# Designing a minibinder against a DUF4065 domain-containing protein

Target sequence: MSDHTYRAIDIAKWFVAWADPEDALTNMKLQKLLYYAQGHHLGSNGKPLFSDSLQAWSHGPVVPAVYHEFKRFGAAPIELDDSDDFTWDRIDDDTSFYLGQVWNTYGGFTAARLRNMTHEEAPWLNAWGEGDLRGSTIAVDDMRSFFAPAAQR

Starting binder: ETIKEAYNRYEGGEISHKEFVERLDELMESEPLSSLSDDLQKKVYKLRAKGTQVFTPPGGYSPSSSSDDEDDAAIQRAFASDDDDDDRRRRR

Modelled complex:
């Protein structure tokens, strides 16, 4: 079974397409969902879900390429259009079910709540420092350890 | 039976949500969801995920609707209008 590592933008578009119109997804909430999707994937499988790095920004973890892709929406809900070229088959079935579980776990939190959660967690804290390490890459090993299930040894 | 046929039976009230999910798990052994239209794929994924939660948020957090909502809008505007300074220095 081939282990394909995705690009974060493909995972991001999945989440945007997944959200119902009444719960449409903003750029900030999207970044936090990407962080938790990557973290649980690393903790459970040891491998990243996507190849892109997460950075510690003042408002929590961010994938910069995804942030800038959707910056045009400001704080408004993201909307995909034809140029985004999204189809559900860009993500295999097992991964899509996994992402649905991530959404069920975290999708009910506000963006601000998710940000506050990440501010209390070692992966962001270690990369952020006292603010003098802002923009630093969040270490994959820190995420793997932090998100590892207790029985995973 | 195809996944579309099973979905139509669910939509028509012939089988329950639980029965649909059980049937879907069987059908997926031979029919990938990627073979369905985009709209149907989303609907099927939503039904499969309904009522499931596999992960526990770190620290035992649960959703809150009170003061977070007011701070949420302001924080989201700040995030959207002012990304980290270090990131901007590296984009040129």
């Amino acid at each position: 079974m081939s282990d394909h590592t995705y690009r974060a933008i493909d995972i991001a578009k999945w989440f945007v397409a997944w959200a119902d119109p009444e719960d449409a997804l903003t750029n900030m909430k999207l970044q936090k969902l990407l962080y938790y999707a990557q973290g649980h994937h690393l903790g459970s499988n040891g491998k990243p879900l996507f190849s892109d790095s997460l950075q510690a920004w003042s408002h929590g973890p961010v994938v910069p390429a995804v942030y800038h892709e959707f910056k045009r929406f400001g704080a408004a809900p993201i909307e995909l259009d034809d140029s985004d070229d999204f189809t559900w088959d860009r993500i295999d079935d097992d991964t899509s079910f996994y992402l649905g579980q991530v959404w069920n776990t975290y999708g009910g939190f506000t963006a601000a709540r998710l940000r506050n959660m990440t501010h209390e967690e070692a992966p962001w804290l270690n990369a952020w420092g006292e603010g003098d390490l802002r923009g630093s890459t969040i270490a994959v090993d820190d995420m793997r350890s932090f998100f590892a299930p207790a029985a995973q040894r | 039976e195809t996944i579309k046929e099973a979905y139509n039976r669910y939509e028509g009230g012939e089988i329950s949500h639980k029965e649909f999910v059980e049937r879907l798990d069987e059908l997926m052994e031979s029919e990938p969801l990627s073979s369905l239209s985009d709209d149907l794929q989303k609907k099927v994924y939503k039904l499969r995920a309904k009522g499931t939660q596999v992960f526990t948020p770190p620290g035992g957090y649960s959703p809150s609707s009170s003061s977070d909502d007011e701070d949420d809008a302001a924080i989201q505007r700040a995030f959207a209008s002012d990304d980290d300074d270090d990131d901007r220095r590296r984009r040129r």

All structures and binding effects here are model predictions, so experiments might show something different.

## The target's Phe97 and Phe109 surfaces

Binder Arg48 rests against target Phe97, and binder Pro63 against target Gly108 and Phe109. If the binder carried p.Arg48Thr and p.Pro63Ile, would it be predicted to hold the target more firmly?

No, less firmly, so the starting design remains the running best. The variant cannot be placed reliably on the target, so contacts offer no explanation, and neither swap can be blamed alone.

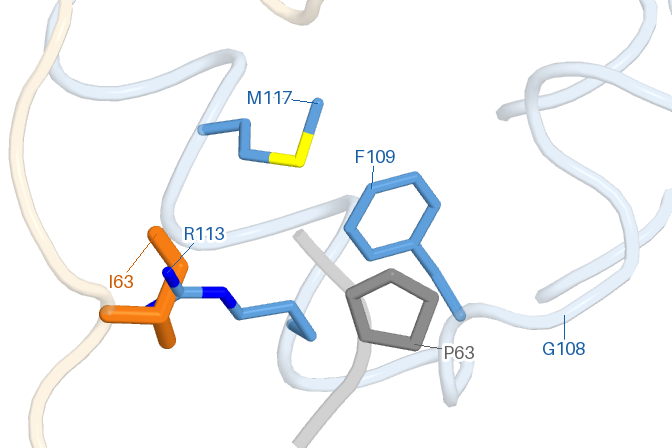
The p.Pro63Ile variant is laid onto the earlier pose, with the old side chain gray, the new one orange, and target Gly108, Phe109, Arg113 and Met117 blue. These views use one predicted model apiece and draw its polar contacts as dashes; the text goes by what most predictions agree on, which may be fewer bonds.

Binder Tyr45 touches target Trp18, Trp88, Ser96 and Phe97 and hydrogen-bonds to Asp93. Does p.Tyr45Lys leave the target more firmly bound in the model?

Yes, far more firmly, and this becomes the running best. Lys45 still touches both tryptophans and forms a salt bridge with target Asp93. Lysine probably fits because its hydrocarbon stem can lie against aromatic rings while its tip meets the acid. Elsewhere, binder Asp82 gains a salt bridge to target Lys71, and binder Thr52 loses a hydrogen bond to target Asn104.

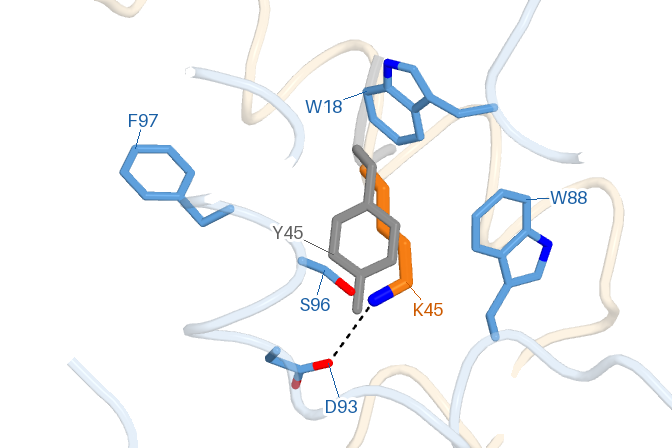
The p.Tyr45Lys swap is shown with target Trp18, Trp88, Asp93 and Phe97.

## The binder's fourth and fifth helices

Binder Gln76 hydrogen-bonds to target Thr26 and touches target Met28 and Ala111, while binder Asp82, in a loop, pairs with target Lys71. Is the variant with p.Gln76Glu and p.Asp82Gly predicted to bind more poorly than the running best?

No, about equally, and neither swap is kept. Glu76 retains only target Thr26, and the Gly82 backbone hydrogen-bonds to target Tyr67. The Asp82 salt bridge appears dispensable in this combination.

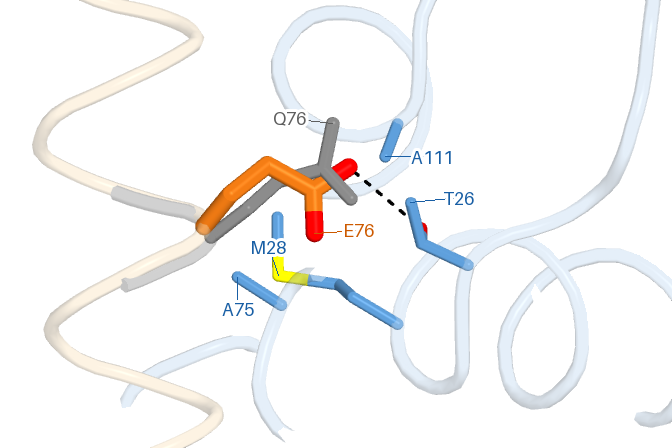
The p.Gln76Glu swap is shown with target Thr26, Met28 and Ala111.

Binder Ile75 sits against target Met28 and Arg115. Does p.Ile75Val improve or worsen predicted binding?

Neither; it looks neutral, and Ile75 stays. Valine keeps both contacts and adds target Ala112, suggesting that either branched hydrophobic side chain fits.

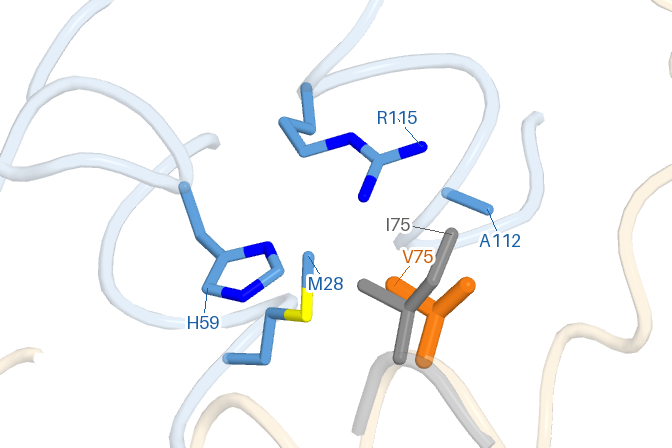
The p.Ile75Val swap is shown with target Met28, Ala112 and Arg115.

Binder Asp72 hydrogen-bonds to the backbone of target Ala111 and Ala112, whereas binder Asp86 has no lasting partner. Should you expect p.Asp72Met with p.Asp86Trp to leave binding intact, or change it?

Expect a change for the worse, so both are dropped. Met72 makes no stable contact, and binder Gln76 loses target Thr26 and Met28. Trp86 hydrogen-bonds to target Gln55 and touches Trp57 and Pro64. Methionine cannot replace a carboxylate's bonds to backbone amides, a plausible cause that this trial does not isolate.

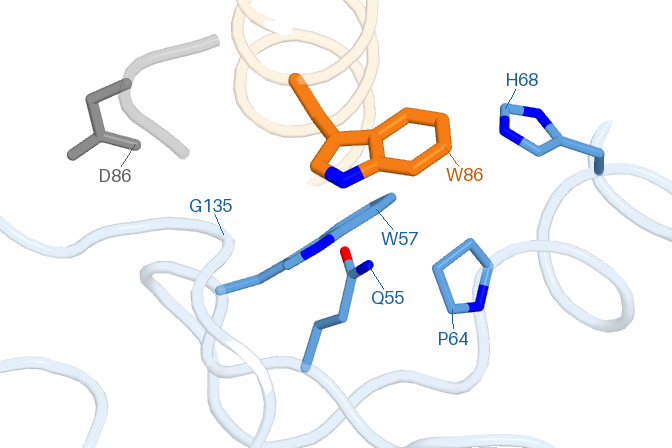
The p.Asp86Trp swap is shown with target Gln55, Trp57 and Pro64, with the old binder laid onto the new pose.

Binder Asp84, between these helices, hydrogen-bonds to target Ser58. With p.Asp84Ser, would the modelled binder hold on more firmly?

No, about as firmly as before, and Asp84 stays. Serine only grazes target Trp57, so the lost bond probably matters little.

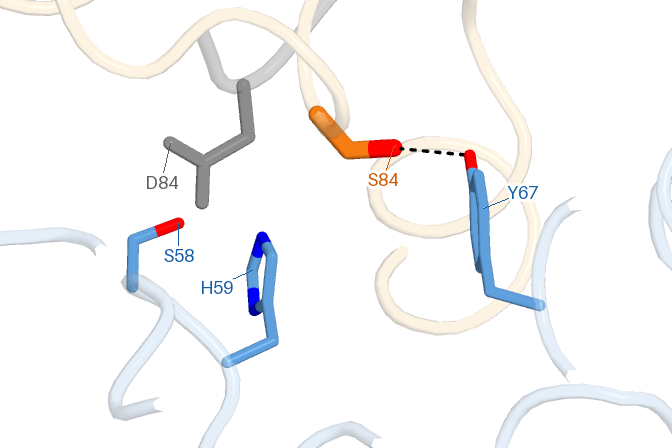
The p.Asp84Ser swap is shown with target Ser58, His59 and Tyr67.

Binder Asp86 still lacks a regular partner. Does p.Asp86Gln give a firmer predicted hold than the running best has?

No, much the same hold, and it is not kept. Glutamine merely brushes target Gly135, apparently too lightly to matter.

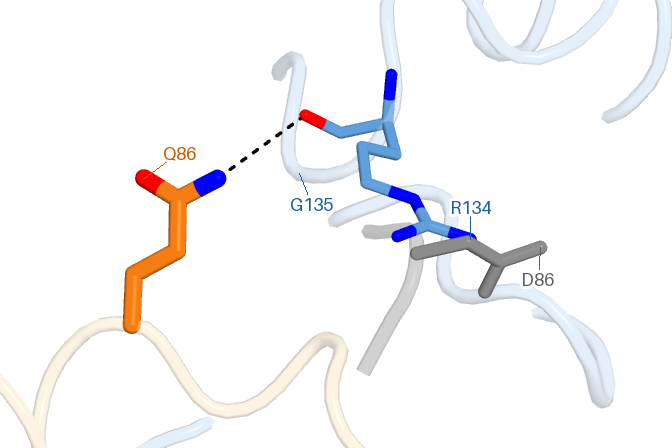
The p.Asp86Gln swap is shown with target Arg134 and Gly135, with the old binder laid onto the new pose.

## The binder's central loop and the helices on either side

Binder Pro58, in the central loop, nestles among target Tyr36, Tyr106, Glu121 and Phe146. Is the p.Pro58Ile variant predicted to be a poorer binder?

No, an equivalent one, and Pro58 stays. Isoleucine touches only target Phe146, and the contacts do not explain why losing the others costs so little.

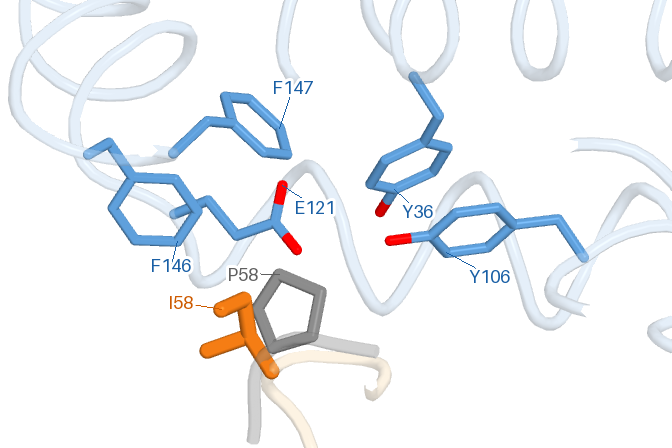
The p.Pro58Ile swap is shown with target Tyr36, Tyr106, Glu121 and Phe146.

Binder Asp38, in the third helix, touches target Trp88 and bonds to it through its own backbone. Does p.Asp38Gln improve or worsen computed binding?

It improves it, giving a new running best. Gln38 lies against target Thr87 and Trp88 and hydrogen-bonds to the Trp88 backbone and to Asp89. A longer, neutral side chain that donates hydrogen bonds probably suits this acidic spot better than another acid does.

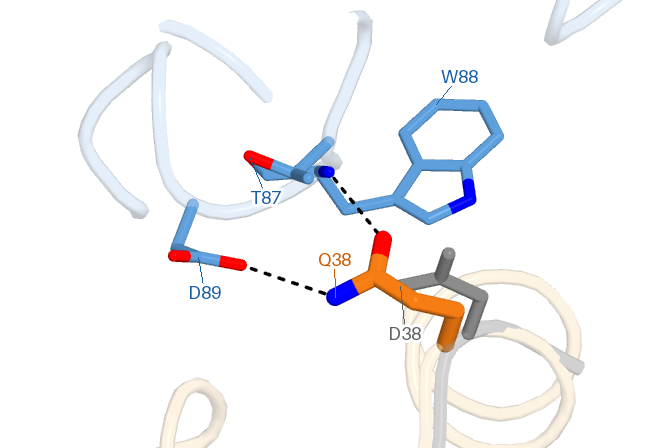
The p.Asp38Gln swap is shown with target Thr87, Trp88 and Asp89.

Binder Ile75 still touches target Met28 and Arg115. With binder Gln38 in place, should you expect p.Ile75Val to leave binding intact, or change it?

Expect it to stay intact, and isoleucine remains. Valine again adds target Ala112, and binder Ser65 gains a hydrogen bond to target Arg113. Extra contacts evidently need not make a better design.

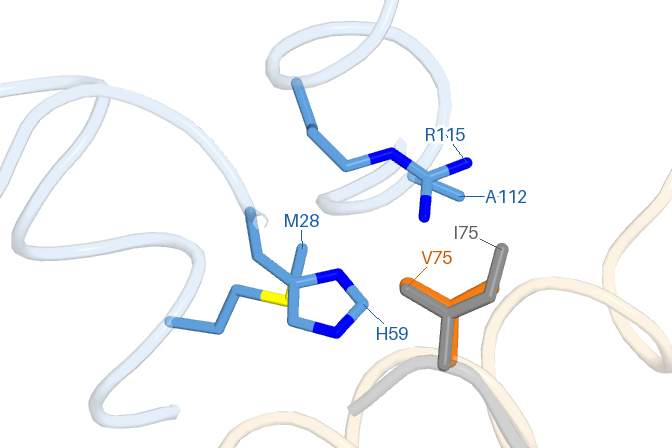
The p.Ile75Val swap is shown with target Met28, His59, Ala112 and Arg115.

Binder Asp87, in the fifth helix, has no persistent contact in the running best. With p.Asp87Glu, would the predicted grip be firmer?

No, about as firm, so Asp87 stays. The longer glutamate forms a salt bridge with target Lys71, but competition from water may leave such a pair worth little.

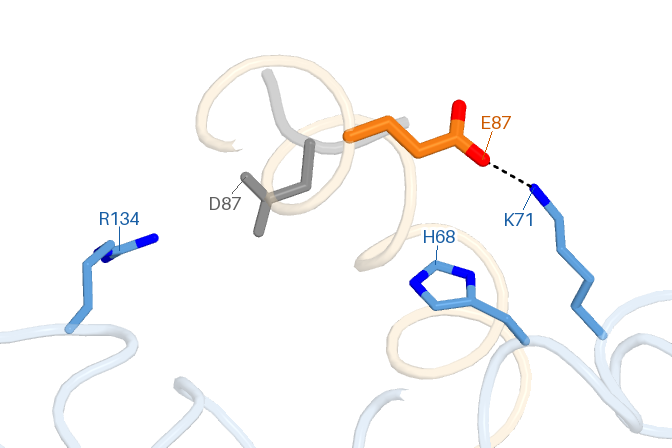
The p.Asp87Glu swap is shown with target His68, Lys71 and Arg134.

Binder Gln38 touches target Thr87 and hydrogen-bonds to Trp88 and Asp89. Does p.Gln38Ile leave the target more firmly bound in the model?

No, less firmly, and Gln38 stays. Isoleucine keeps a backbone hydrogen bond and packing with target Trp88 but loses Thr87 and Asp89. This supports the inference that glutamine's amide matters, beyond simply removing aspartate's charge.

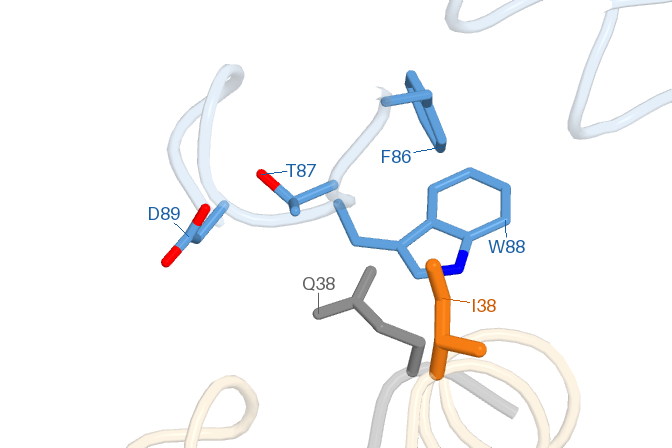
The p.Gln38Ile swap is shown with target Thr87, Trp88 and Asp89.

In the central loop, binder Val54 touches target Gln101, while binder Tyr61 has no settled contact. Is the variant with p.Val54Pro and p.Tyr61Ala predicted to be a poorer binder?

No, a better one, and both swaps enter the running best. Pro54 keeps target Gln101, and Ala61 meets target Phe109 and Met117. Binder Thr52 also reaches target Gln101, and binder Asp83 pairs with target Lys71. Proline may stiffen the loop and alanine may let it sit closer, but their effects cannot be separated.

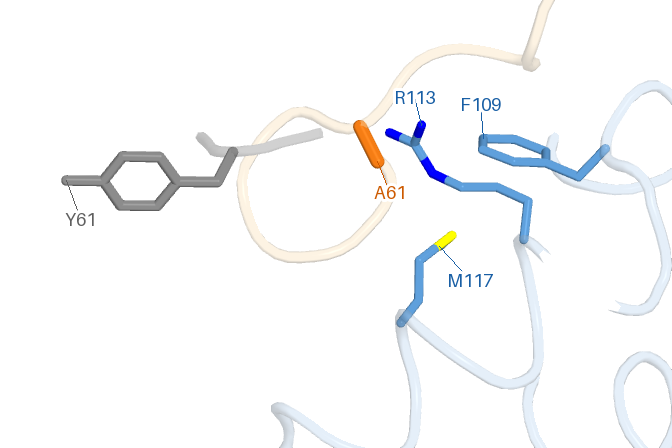
The p.Tyr61Ala swap is shown with target Phe109, Arg113 and Met117, with the old binder laid onto the new pose.

Binder Ser66, in the fourth helix, does not consistently touch the target. Does p.Ser66Asn improve or worsen predicted binding?

Neither, and Ser66 stays. Asparagine finds no lasting partner either, which probably explains the result.

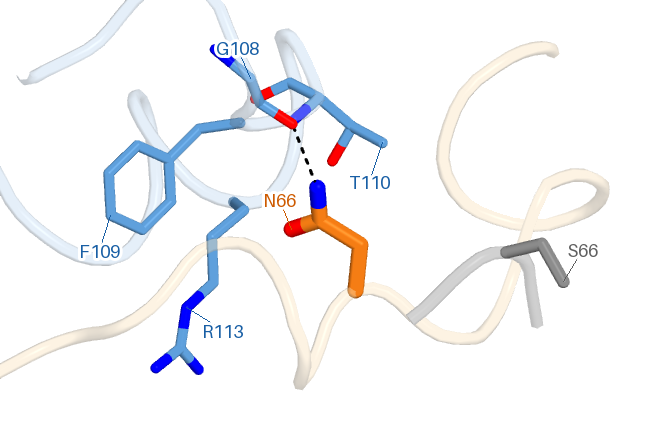
The p.Ser66Asn swap is shown with target Phe109, Thr110 and Arg113, with the old binder laid onto the new pose.

Binder Arg48, in the third helix, lies against target Phe97 and now also hydrogen-bonds to the backbone of target Asp93. Should you expect p.Arg48Tyr to leave binding intact, or change it?

Expect a change for the worse, so Arg48 stays. Tyrosine keeps target Phe97 but loses the hydrogen bond, and nearby contacts rearrange. Arginine's ability both to pack and to bond probably matters, consistent with the earlier trial that included threonine here.

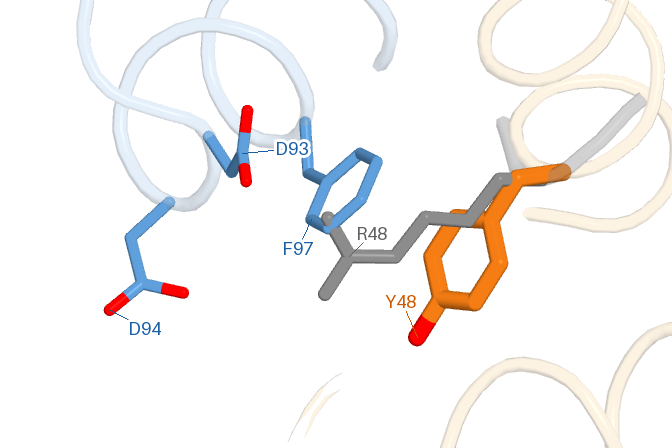
The p.Arg48Tyr swap is shown with target Asp93, Asp94 and Phe97.

Binder Arg88, in the fifth helix, has no stable target partner. With p.Arg88Asp, would the modelled binder hold on more firmly?

No, about as firmly, and Arg88 stays. Aspartate also lacks a partner, so the reversed charge is probably too distant to matter.

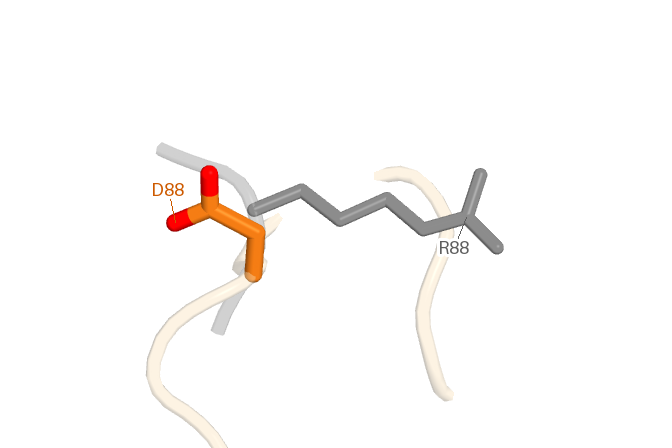
The p.Arg88Asp swap is shown with no target residue close enough to draw.

## The whole interface

The overall best carries p.Asp38Gln, p.Tyr45Lys, p.Val54Pro and p.Tyr61Ala, and is predicted to bind far better than the starting design.

Final binder: ETIKEAYNRYEGGEISHKEFVERLDELMESEPLSSLSQDLQKKVKKLRAKGTQPFTPPGGASPSSSSDDEDDAAIQRAFASDDDDDDRRRRR

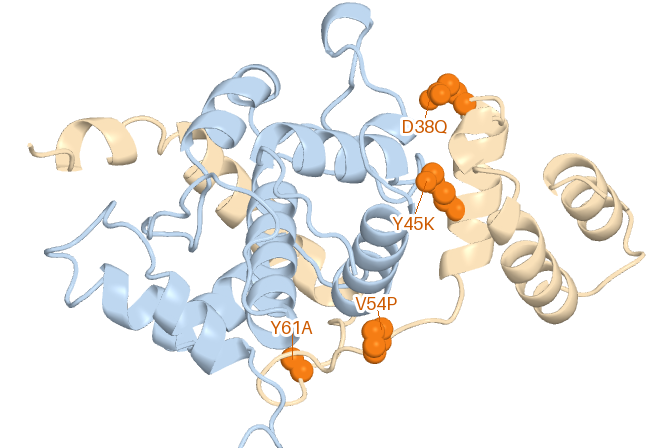
The final complex shows the target in pale blue, the binder in pale orange and the changed side chains as orange spheres.

The predictions favor a third helix whose long, polar-tipped side chains both pack and bond. Binder Lys45 gives the largest gain, lying along target Trp18 and Trp88 and pairing with Asp93. Binder Gln38 offers an amide to target Trp88 and Asp89, and binder Arg48 spans target Phe97 and the Asp93 backbone.

In the central loop, they favor the compact pair of binder Pro54 and Ala61. Binder Phe55 and Phe79 make broad aromatic contacts, though no trial tests them, and binder Asp72 appears worth keeping for its bonds to the target backbone.

The predictions argue against isoleucine at binder position 38, tyrosine at 48, and the pairs Thr48 with Ile63 and Met72 with Trp86. They show little to gain from the single swaps tried at binder positions 58, 66, 75, 84, 86, 87 and 88.